# Designing a minibinder for nitrogen regulatory protein P-II

The target is the bacterial nitrogen regulatory protein P-II.

Target sequence: MKLVVAIVQDYDANQLLDAITRAGFRATRIGSTGGFLRVGNTTLLIGVEDYQVGRVLRLIEANCRERTEVVQPEIIGDIHEWYPPELVEVTVGGATVFVLDVERFERL

Starting binder sequence: GVVLFVFEDDNGVTIEVTLEDETENKLTLVITITEDDPDEGEYYTITKVLVITKDENGNFSATVTKVSQERHKYH

Modelled complex:
Amino acid sequence: MKLVVAIVQDYDANQLLDAITRAGFRATRIGSTGGFLRVGNTTLLIGVEDYQVGRVLRLIEANCRERTEVVQPEIIGDIHEWYPPELVEVTVGGATVFVLDVERFERL
Amino acid sequence: GVVLFVFEDDNGVTIEVTLEDETENKLTLVITITEDDPDEGEYYTITKVLVITKDENGNFSATVTKVSQERHKYH
Repeated sequence: MKLVVAIVQDYDANQLLDAITRAGFRATRIGSTGGFLRVGNTTLLIGVEDYQVGRVLRLIEANCRERTEVVQPEIIGDIHEWYPPELVEVTVGGATVFVLDVERFERL
Repeated sequence: GVVLFVFEDDNGVTIEVTLEDETENKLTLVITITEDDPDEGEYYTITKVLVITKDENGNFSATVTKVSQERHKYH
């Protein structure tokens, strides 16, 4: 299981959240009074199974484009994307994305 | 802390994301991971803190720290 934290431009946030939820993913927008979201960015929290990370990254890319040029996730982190360290940063289109590995408790 | 998000995977592993602190340039989230082990009559809790920072250039960075790992018994 992964927690995907997507920091997107405000103008992309509604479209992305709609696309993610229509695809059947569990997601929320961070609503806040502290000011982090007031600086032109919106933060989304997305819960996914390990095998779904690629789908979510493609949805983010499709909905958060800054340019027509393709920024492909595989170019940046093809090895780390599949077996990441605990936290992996990926730049996808106009979004900054952090993928957190949600570890199980190790049996002792 | 305010609960922002709860997600449960197909294996019954649950995450709960709590807003711990927030400023203009820093977001601190507490992530609580819970997994049941019914065969042993136990459950496990892992707590992680995720800190996301925005610098003066608008670049984001993040760190994660595991702050606890506990085993709990039902029976």

Nothing here was measured experimentally: all structures and effects on binding are computational predictions.

## The binder's later strands and the target's C-terminal tail

Trial 1 changes binder lysine 26 to glutamine, tyrosine 44 to aspartate, lysine 54 to alanine and phenylalanine 60 to leucine. Both lysines graze target Phe36, Tyr44 rests on target Phe105, and Phe60 lies against target Ile7, Phe36, Asn41, Thr96 and Phe98. Predicted affinity is about the same, so the starting design remains the incumbent, the best so far. Asp44 has no lasting contact, while Ala54 meets target Phe36. Leu60 keeps target Ile7, Thr96 and Phe98 and adds Leu37, suggesting that this largely hydrophobic patch needs no aromatic partner.

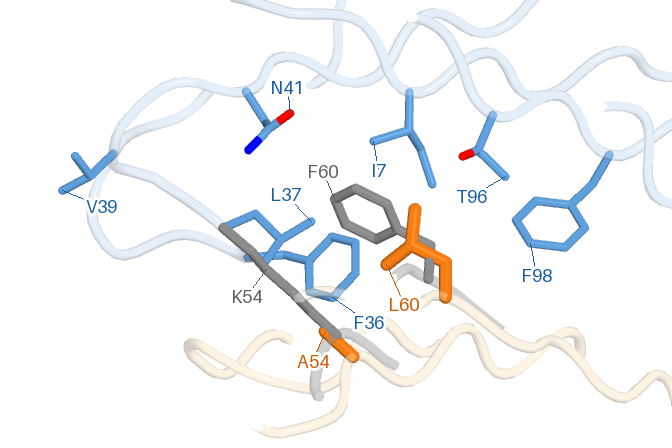
Phenylalanine 60 to leucine and lysine 54 to alanine near target Ile7, Phe36 and Phe98, with old side chains gray, new ones orange and target residues blue. Here and below, any dashes link polar atoms that lie close in one sampled model; the text goes by what most predictions agree on, which may be fewer bonds.

Trial 2 substitutes glutamate 40 to serine and isoleucine 46 to leucine. Binder Glu40 has no stable contact, whereas Ile46 touches target Arg104 and Phe105. The variant ranks level with the incumbent. Ser40 is also unengaged, and Leu46 retains only target Phe105, a surface that apparently accepts either isomer.

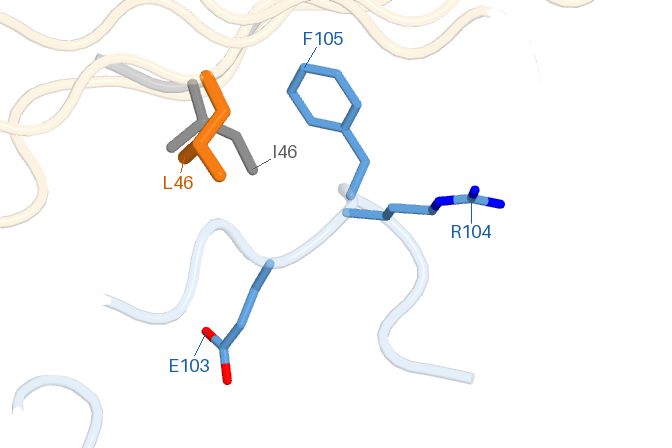
Isoleucine 46 to leucine beside target Glu103, Arg104 and Phe105.

Trial 3 takes aspartate 37 to glutamate and arginine 71 to tryptophan. Only Arg71 consistently meets the target, at Phe105. The calculation shows no preference. Binder Glu37 stays uninvolved, and Trp71 covers the same target ring, so the positive charge seems dispensable.

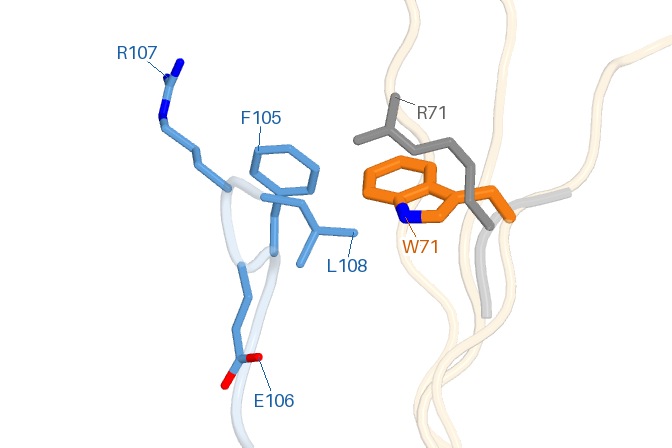
Arginine 71 to tryptophan near target Phe105 and Arg107.

Trial 4 combines valine 6 to threonine, threonine 14 to valine, tyrosine 44 to phenylalanine and alanine 62 to glycine. The first two brush target Arg26 and Met1, respectively; Tyr44 contacts target Phe105, and Ala62 target Phe98. Predicted binding hardly moves. Binder Thr6 makes a backbone hydrogen bond to target Arg26, and Phe44 additionally reaches target Arg107, but Val14 and Gly62 contribute little contact. Small gains and losses may cancel.

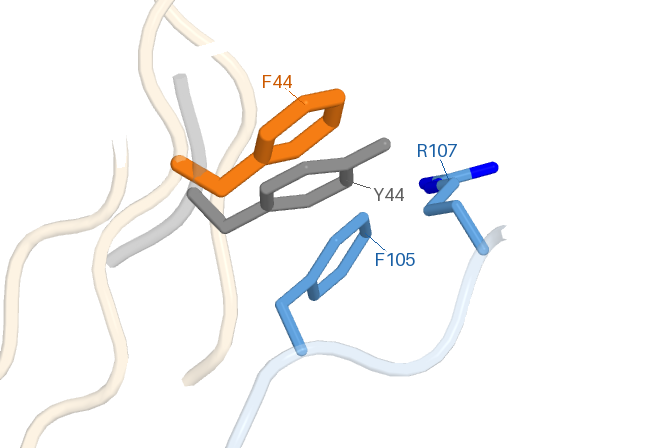
Tyrosine 44 to phenylalanine with target Phe105 and Arg107.

Trial 5 changes lysine 26 to isoleucine and glutamate 70 to glycine, residues that only skim target Phe36 and Phe105, respectively. The ranking is essentially unchanged. Binder Ile26 remains as marginal as the lysine, and Gly70 loses touch. Both positions probably lie too far out to matter much.

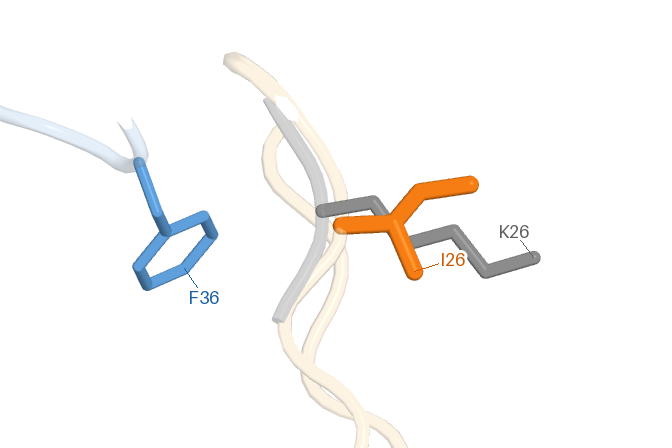
Lysine 26 to isoleucine near target Phe36.

## The target's sheet and neighbouring loops

Trial 6 pairs isoleucine 15 to leucine with valine 64 to alanine. Binder Ile15 sits against target Met1, Leu3 and Val102, and Val64 against target Glu86, Leu87 and Leu100. The result is an equally good predicted binder. Leu15 preserves its nonpolar partners, while Ala64 keeps just target Leu87, suggesting some tolerance for a smaller side chain there.

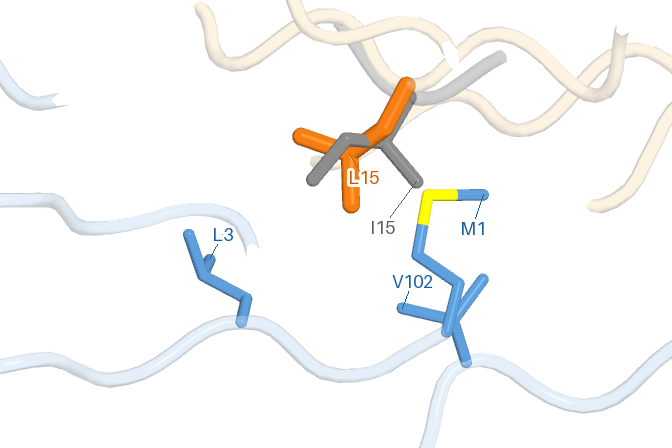
Isoleucine 15 to leucine among target Met1, Leu3 and Val102.

Trial 7 changes aspartate 10 to tyrosine and alanine 62 to isoleucine. Binder Asp10 hydrogen-bonds through its backbone to target Glu49, despite their like charges, and Ala62 touches target Phe98. Predicted affinity is lower. Tyr10 loses the hydrogen bond. Ile62 adds target Leu87, but binder Leu50 loses that same partner, and binder Ile31 leaves target Leu3. The larger side chain may crowd its neighbours, although the two substitutions cannot be separated.

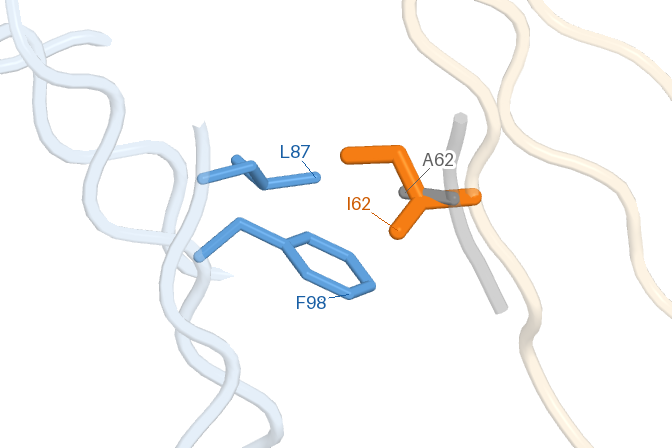
Alanine 62 to isoleucine beside target Leu87 and Phe98.

Trial 8 substitutes asparagine 25 to valine and serine 61 to valine. The original residues lightly touch target Phe36 and Phe98, respectively. This variant ranks far lower, and no reliable bound arrangement emerges. Such slight contacts do not explain the drop. One possibility is that binder Asn25 supports a loop shape that valine, branched close to the backbone, adopts poorly.

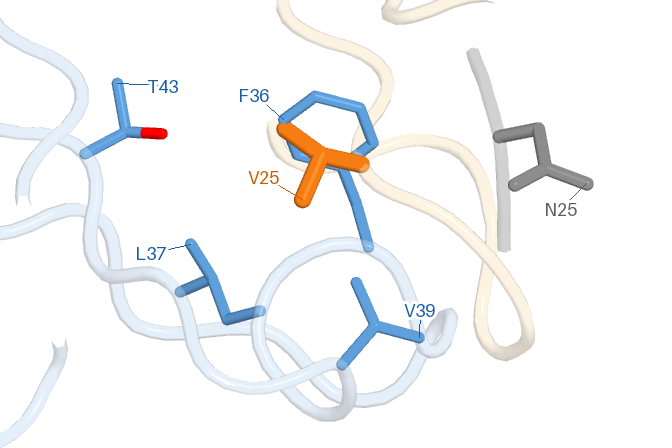
Asparagine 25 to valine, overlaid on the incumbent's pose near target Phe36, Leu37 and Val39.

Trial 9 takes phenylalanine 7 to tryptophan and glutamate 70 to aspartate. Binder Phe7 lies on target Met1, Arg26, Gly47 and Val48, while Glu70 grazes target Phe105. Neither design is favored over the other. Trp7 keeps those partners and extends to target Glu49, and Asp70 disengages. There seems to be room for a larger ring, but no reward.

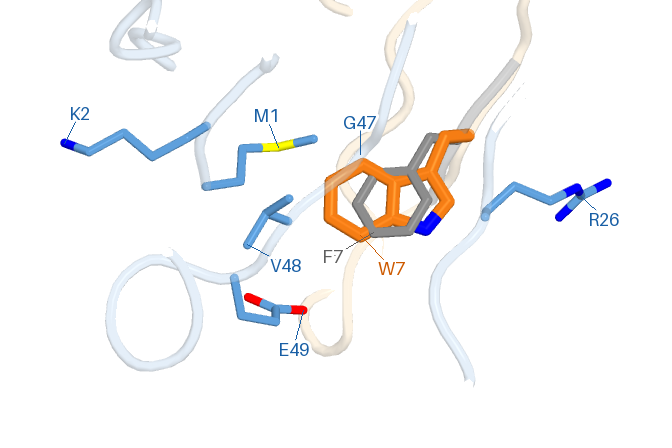
Phenylalanine 7 to tryptophan against target Met1, Arg26, Gly47 and Glu49.

Trial 10 changes phenylalanine 5 to tyrosine and leucine 50 to tyrosine. Binder Phe5 nestles among target Leu3, Arg26, Ala27, Thr28, Leu45, Ile46 and Gly47; Leu50 touches target Leu87. The pair is predicted to impair binding. Tyr5 hydrogen-bonds to the backbone of target Arg26 and Gly47 but loses Leu45 and Ile46, while Tyr50 bonds to target Glu86 and the Asp101 backbone. Nearby, binder Phe7 sheds contacts and Asp10 loses its hydrogen bond. The new bonds may not repay the disturbed packing and the cost of stripping water from the hydroxyls. Either tyrosine could be responsible.

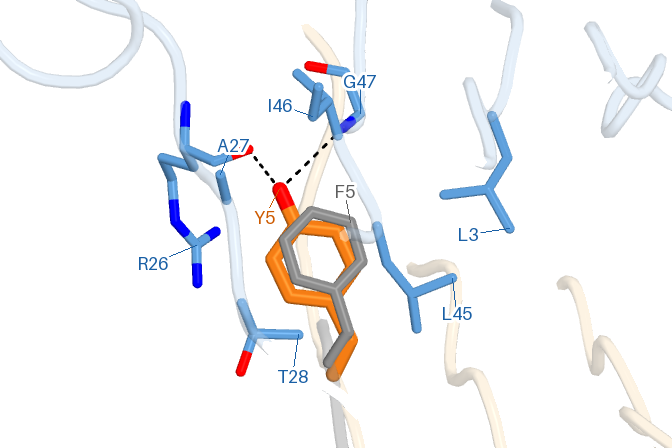
Phenylalanine 5 to tyrosine among target Leu3, Arg26, Leu45 and Gly47.

## Around target Val102 and Phe98

Trial 11 combines isoleucine 15 to valine, glutamate 35 to tyrosine, lysine 48 to leucine and phenylalanine 60 to tyrosine. Binder Ile15 touches target Met1, Leu3 and Val102, and Phe60 occupies the target's Ile7 and Phe98 patch. Glu35 forms a salt bridge with target Arg104; Lys48 forms them with target Glu86 and Glu103. Predicted affinity holds steady. The bridges disappear, Tyr35 only brushes target Glu106, and Leu48 settles on target Phe105. Val15 loses target Leu3, while Tyr60 keeps target Ile7, Thr96 and Phe98. Those bridges appear replaceable, perhaps because water competes for the charges.

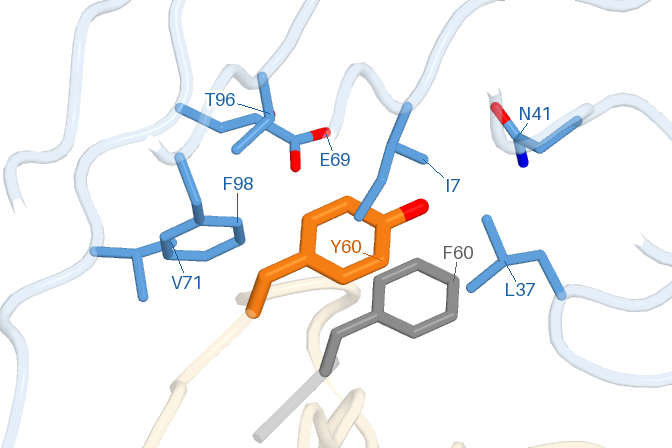
Phenylalanine 60 to tyrosine near target Ile7, Thr96 and Phe98.

Trial 12 changes isoleucine 33 to threonine and phenylalanine 60 to histidine. Binder Ile33 rests on target Val102, and Phe60 spans target Ile7, Phe36, Asn41, Thr96 and Phe98. The variant is a better predicted binder and becomes the incumbent. Thr33 still touches target Val102 and now hydrogen-bonds to its backbone, while His60 retains only target Ile7 and Phe98. Binder Glu22 and Glu24 also gain hydrogen bonds to the backbone of target Thr33 and Gly34, respectively. Threonine plausibly suits its site by combining a methyl for packing with a hydroxyl for bonding, but neither substitution is tested alone.

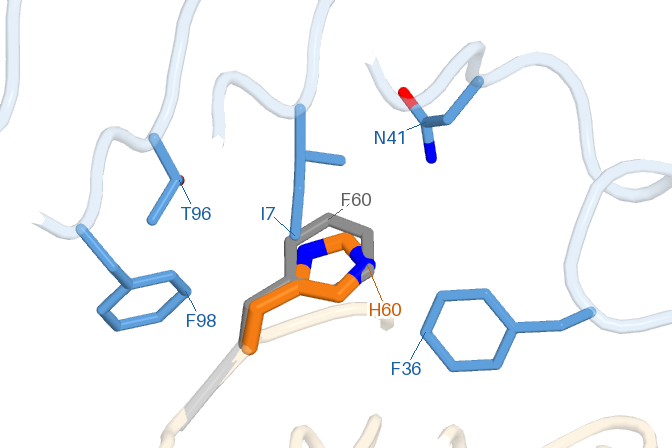
Phenylalanine 60 to histidine near target Ile7, Phe36 and Phe98.

## The target's Gly34 loop and charged margins

Trial 13 substitutes phenylalanine 7 to tyrosine, aspartate 10 to arginine, glutamate 22 to tyrosine and glutamate 35 to glutamine. Binder Phe7 lies by target Met1 and Val48, and Asp10 now only grazes target Glu49. Glu22 hydrogen-bonds to target Thr33, Gly34 and Phe36, and Glu35 pairs with target Arg104. The variant ranks alongside the incumbent, which stays. Tyr7 loses target Val48, Arg10 forms no salt bridge, and Gln35 gives one up. Tyr22 packs against target Ile30, Gly35 and Phe36 and bonds to the Gly31 backbone, perhaps an adequate alternative grip on this loop.

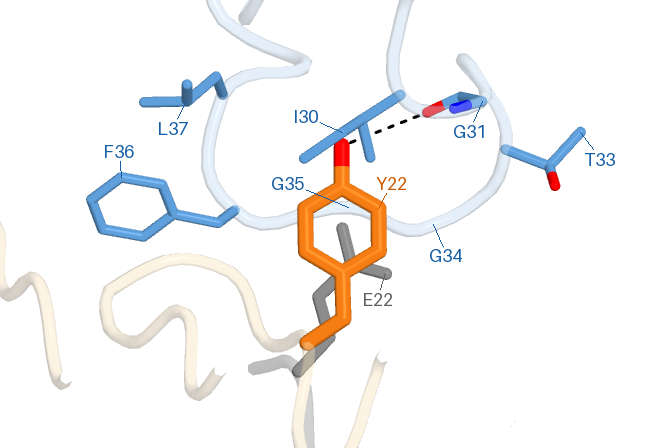
Glutamate 22 to tyrosine along target Ile30, Gly31, Gly35 and Phe36.

Trial 14 changes phenylalanine 7 to methionine, aspartate 9 to asparagine, glutamate 24 to aspartate and lysine 48 to arginine. Binder Phe7 contacts target Met1, Arg26, Gly47 and Val48, and Asp9 sits near the like-charged target Glu49. Glu24 shares a backbone hydrogen bond with target Gly34, while Lys48 pairs with target Glu86 and bonds to the backbone of Asp101 and Glu103. The calculation favors this variant, making it the incumbent.

Binder Asn9 replaces a likely repulsion with a hydrogen bond to target Glu49. Arg48 keeps the lysine's interactions, adds packing on target Leu100 and bonds to the Val102 backbone, as suits its broad guanidinium group. Met7 loses target Val48, and Asp24 loses the backbone bond. Asn9 and Arg48 offer the most plausible explanation, though all four changes are carried forward together.

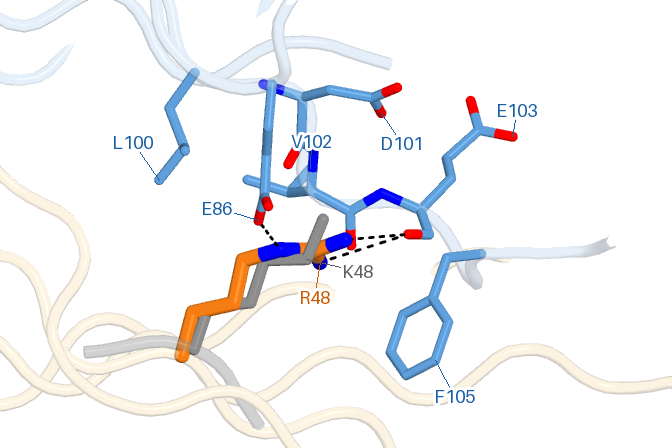
Lysine 48 to arginine with target Glu86, Asp101, Val102 and Glu103.

Trial 15 takes tyrosine 44 to aspartate and lysine 54 to glutamate. Binder Tyr44 now rests on target Arg104, and Lys54 skims target Val39. The result is a poorer predicted binder. Asp44 gains a salt bridge with target Arg104, and Glu54 remains peripheral, but binder Ile31 loses target Leu100 and Val102, and Glu22 its bond to target Gly34. Since Asp44 is tolerated in trial 1, the penalty may come from Glu54 or the changed context.

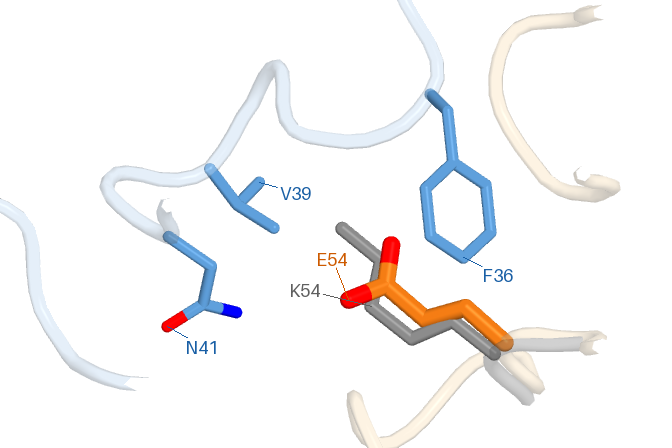
Lysine 54 to glutamate near target Phe36, Val39 and Asn41.

Trial 16 combines leucine 19 to phenylalanine, glutamate 22 to phenylalanine, alanine 62 to valine and glutamine 69 to asparagine. Binder Leu19 touches target Thr33, Glu22 bonds along that loop, Ala62 meets target Phe98, and Gln69 packs on target Arg104 and Phe105, bonding to the latter's backbone. Predicted affinity is much lower. Phe19 and Asn69 disengage, and Phe22 keeps only target Phe36; unlike the tolerated tyrosine, its side chain cannot hydrogen-bond. Val62 reaches target Leu87, as isoleucine does in trial 7. Several losses probably add up.

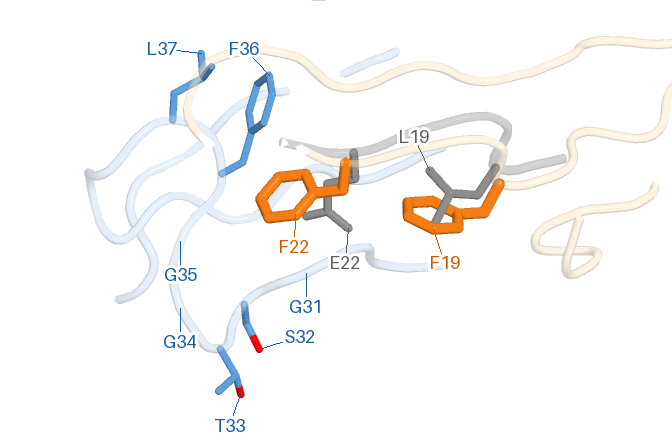
Glutamate 22 to phenylalanine and leucine 19 to phenylalanine beside target Thr33, Gly34 and Phe36.

## The whole interface

The best design overall comes from trial 14. It carries Met7, Asn9, Asp24, Thr33, Arg48 and His60, ranks higher than the start and has a confidently predicted interface.

Final binder sequence: GVVLFVMENDNGVTIEVTLEDETDNKLTLVITTTEDDPDEGEYYTITRVLVITKDENGNHSATVTKVSQERHKYH

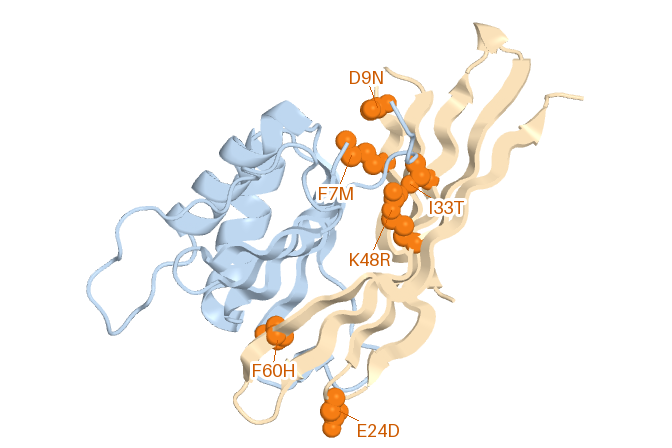
The final complex, with the target pale blue, the binder pale orange and side chains that differ from the start as orange spheres.

The predictions favor a nonpolar centre, with binder Leu4, Phe5, Val17 and Ile31 covering the target surface around Leu3, Leu45 and Leu100, and Leu50 on target Leu87. Around it, they favor side chains that can hydrogen-bond: binder position 22 to the target's Gly34 loop, Thr33 and Arg48 to the backbone around target Val102, and a neutral Asn9 facing target Glu49. Binder positions 7, 15 and 60 accept varied packing residues.

Because substitutions come in groups, the cautions are provisional. The calculations favor keeping binder position 62 small and retaining Asn25, Ser61, Leu19 and Gln69. They disfavor tyrosines at 5 and 50 together, and acids at 44 and 54 together. An added hydrogen bond or salt bridge is no guarantee of better predicted binding when packing elsewhere is lost.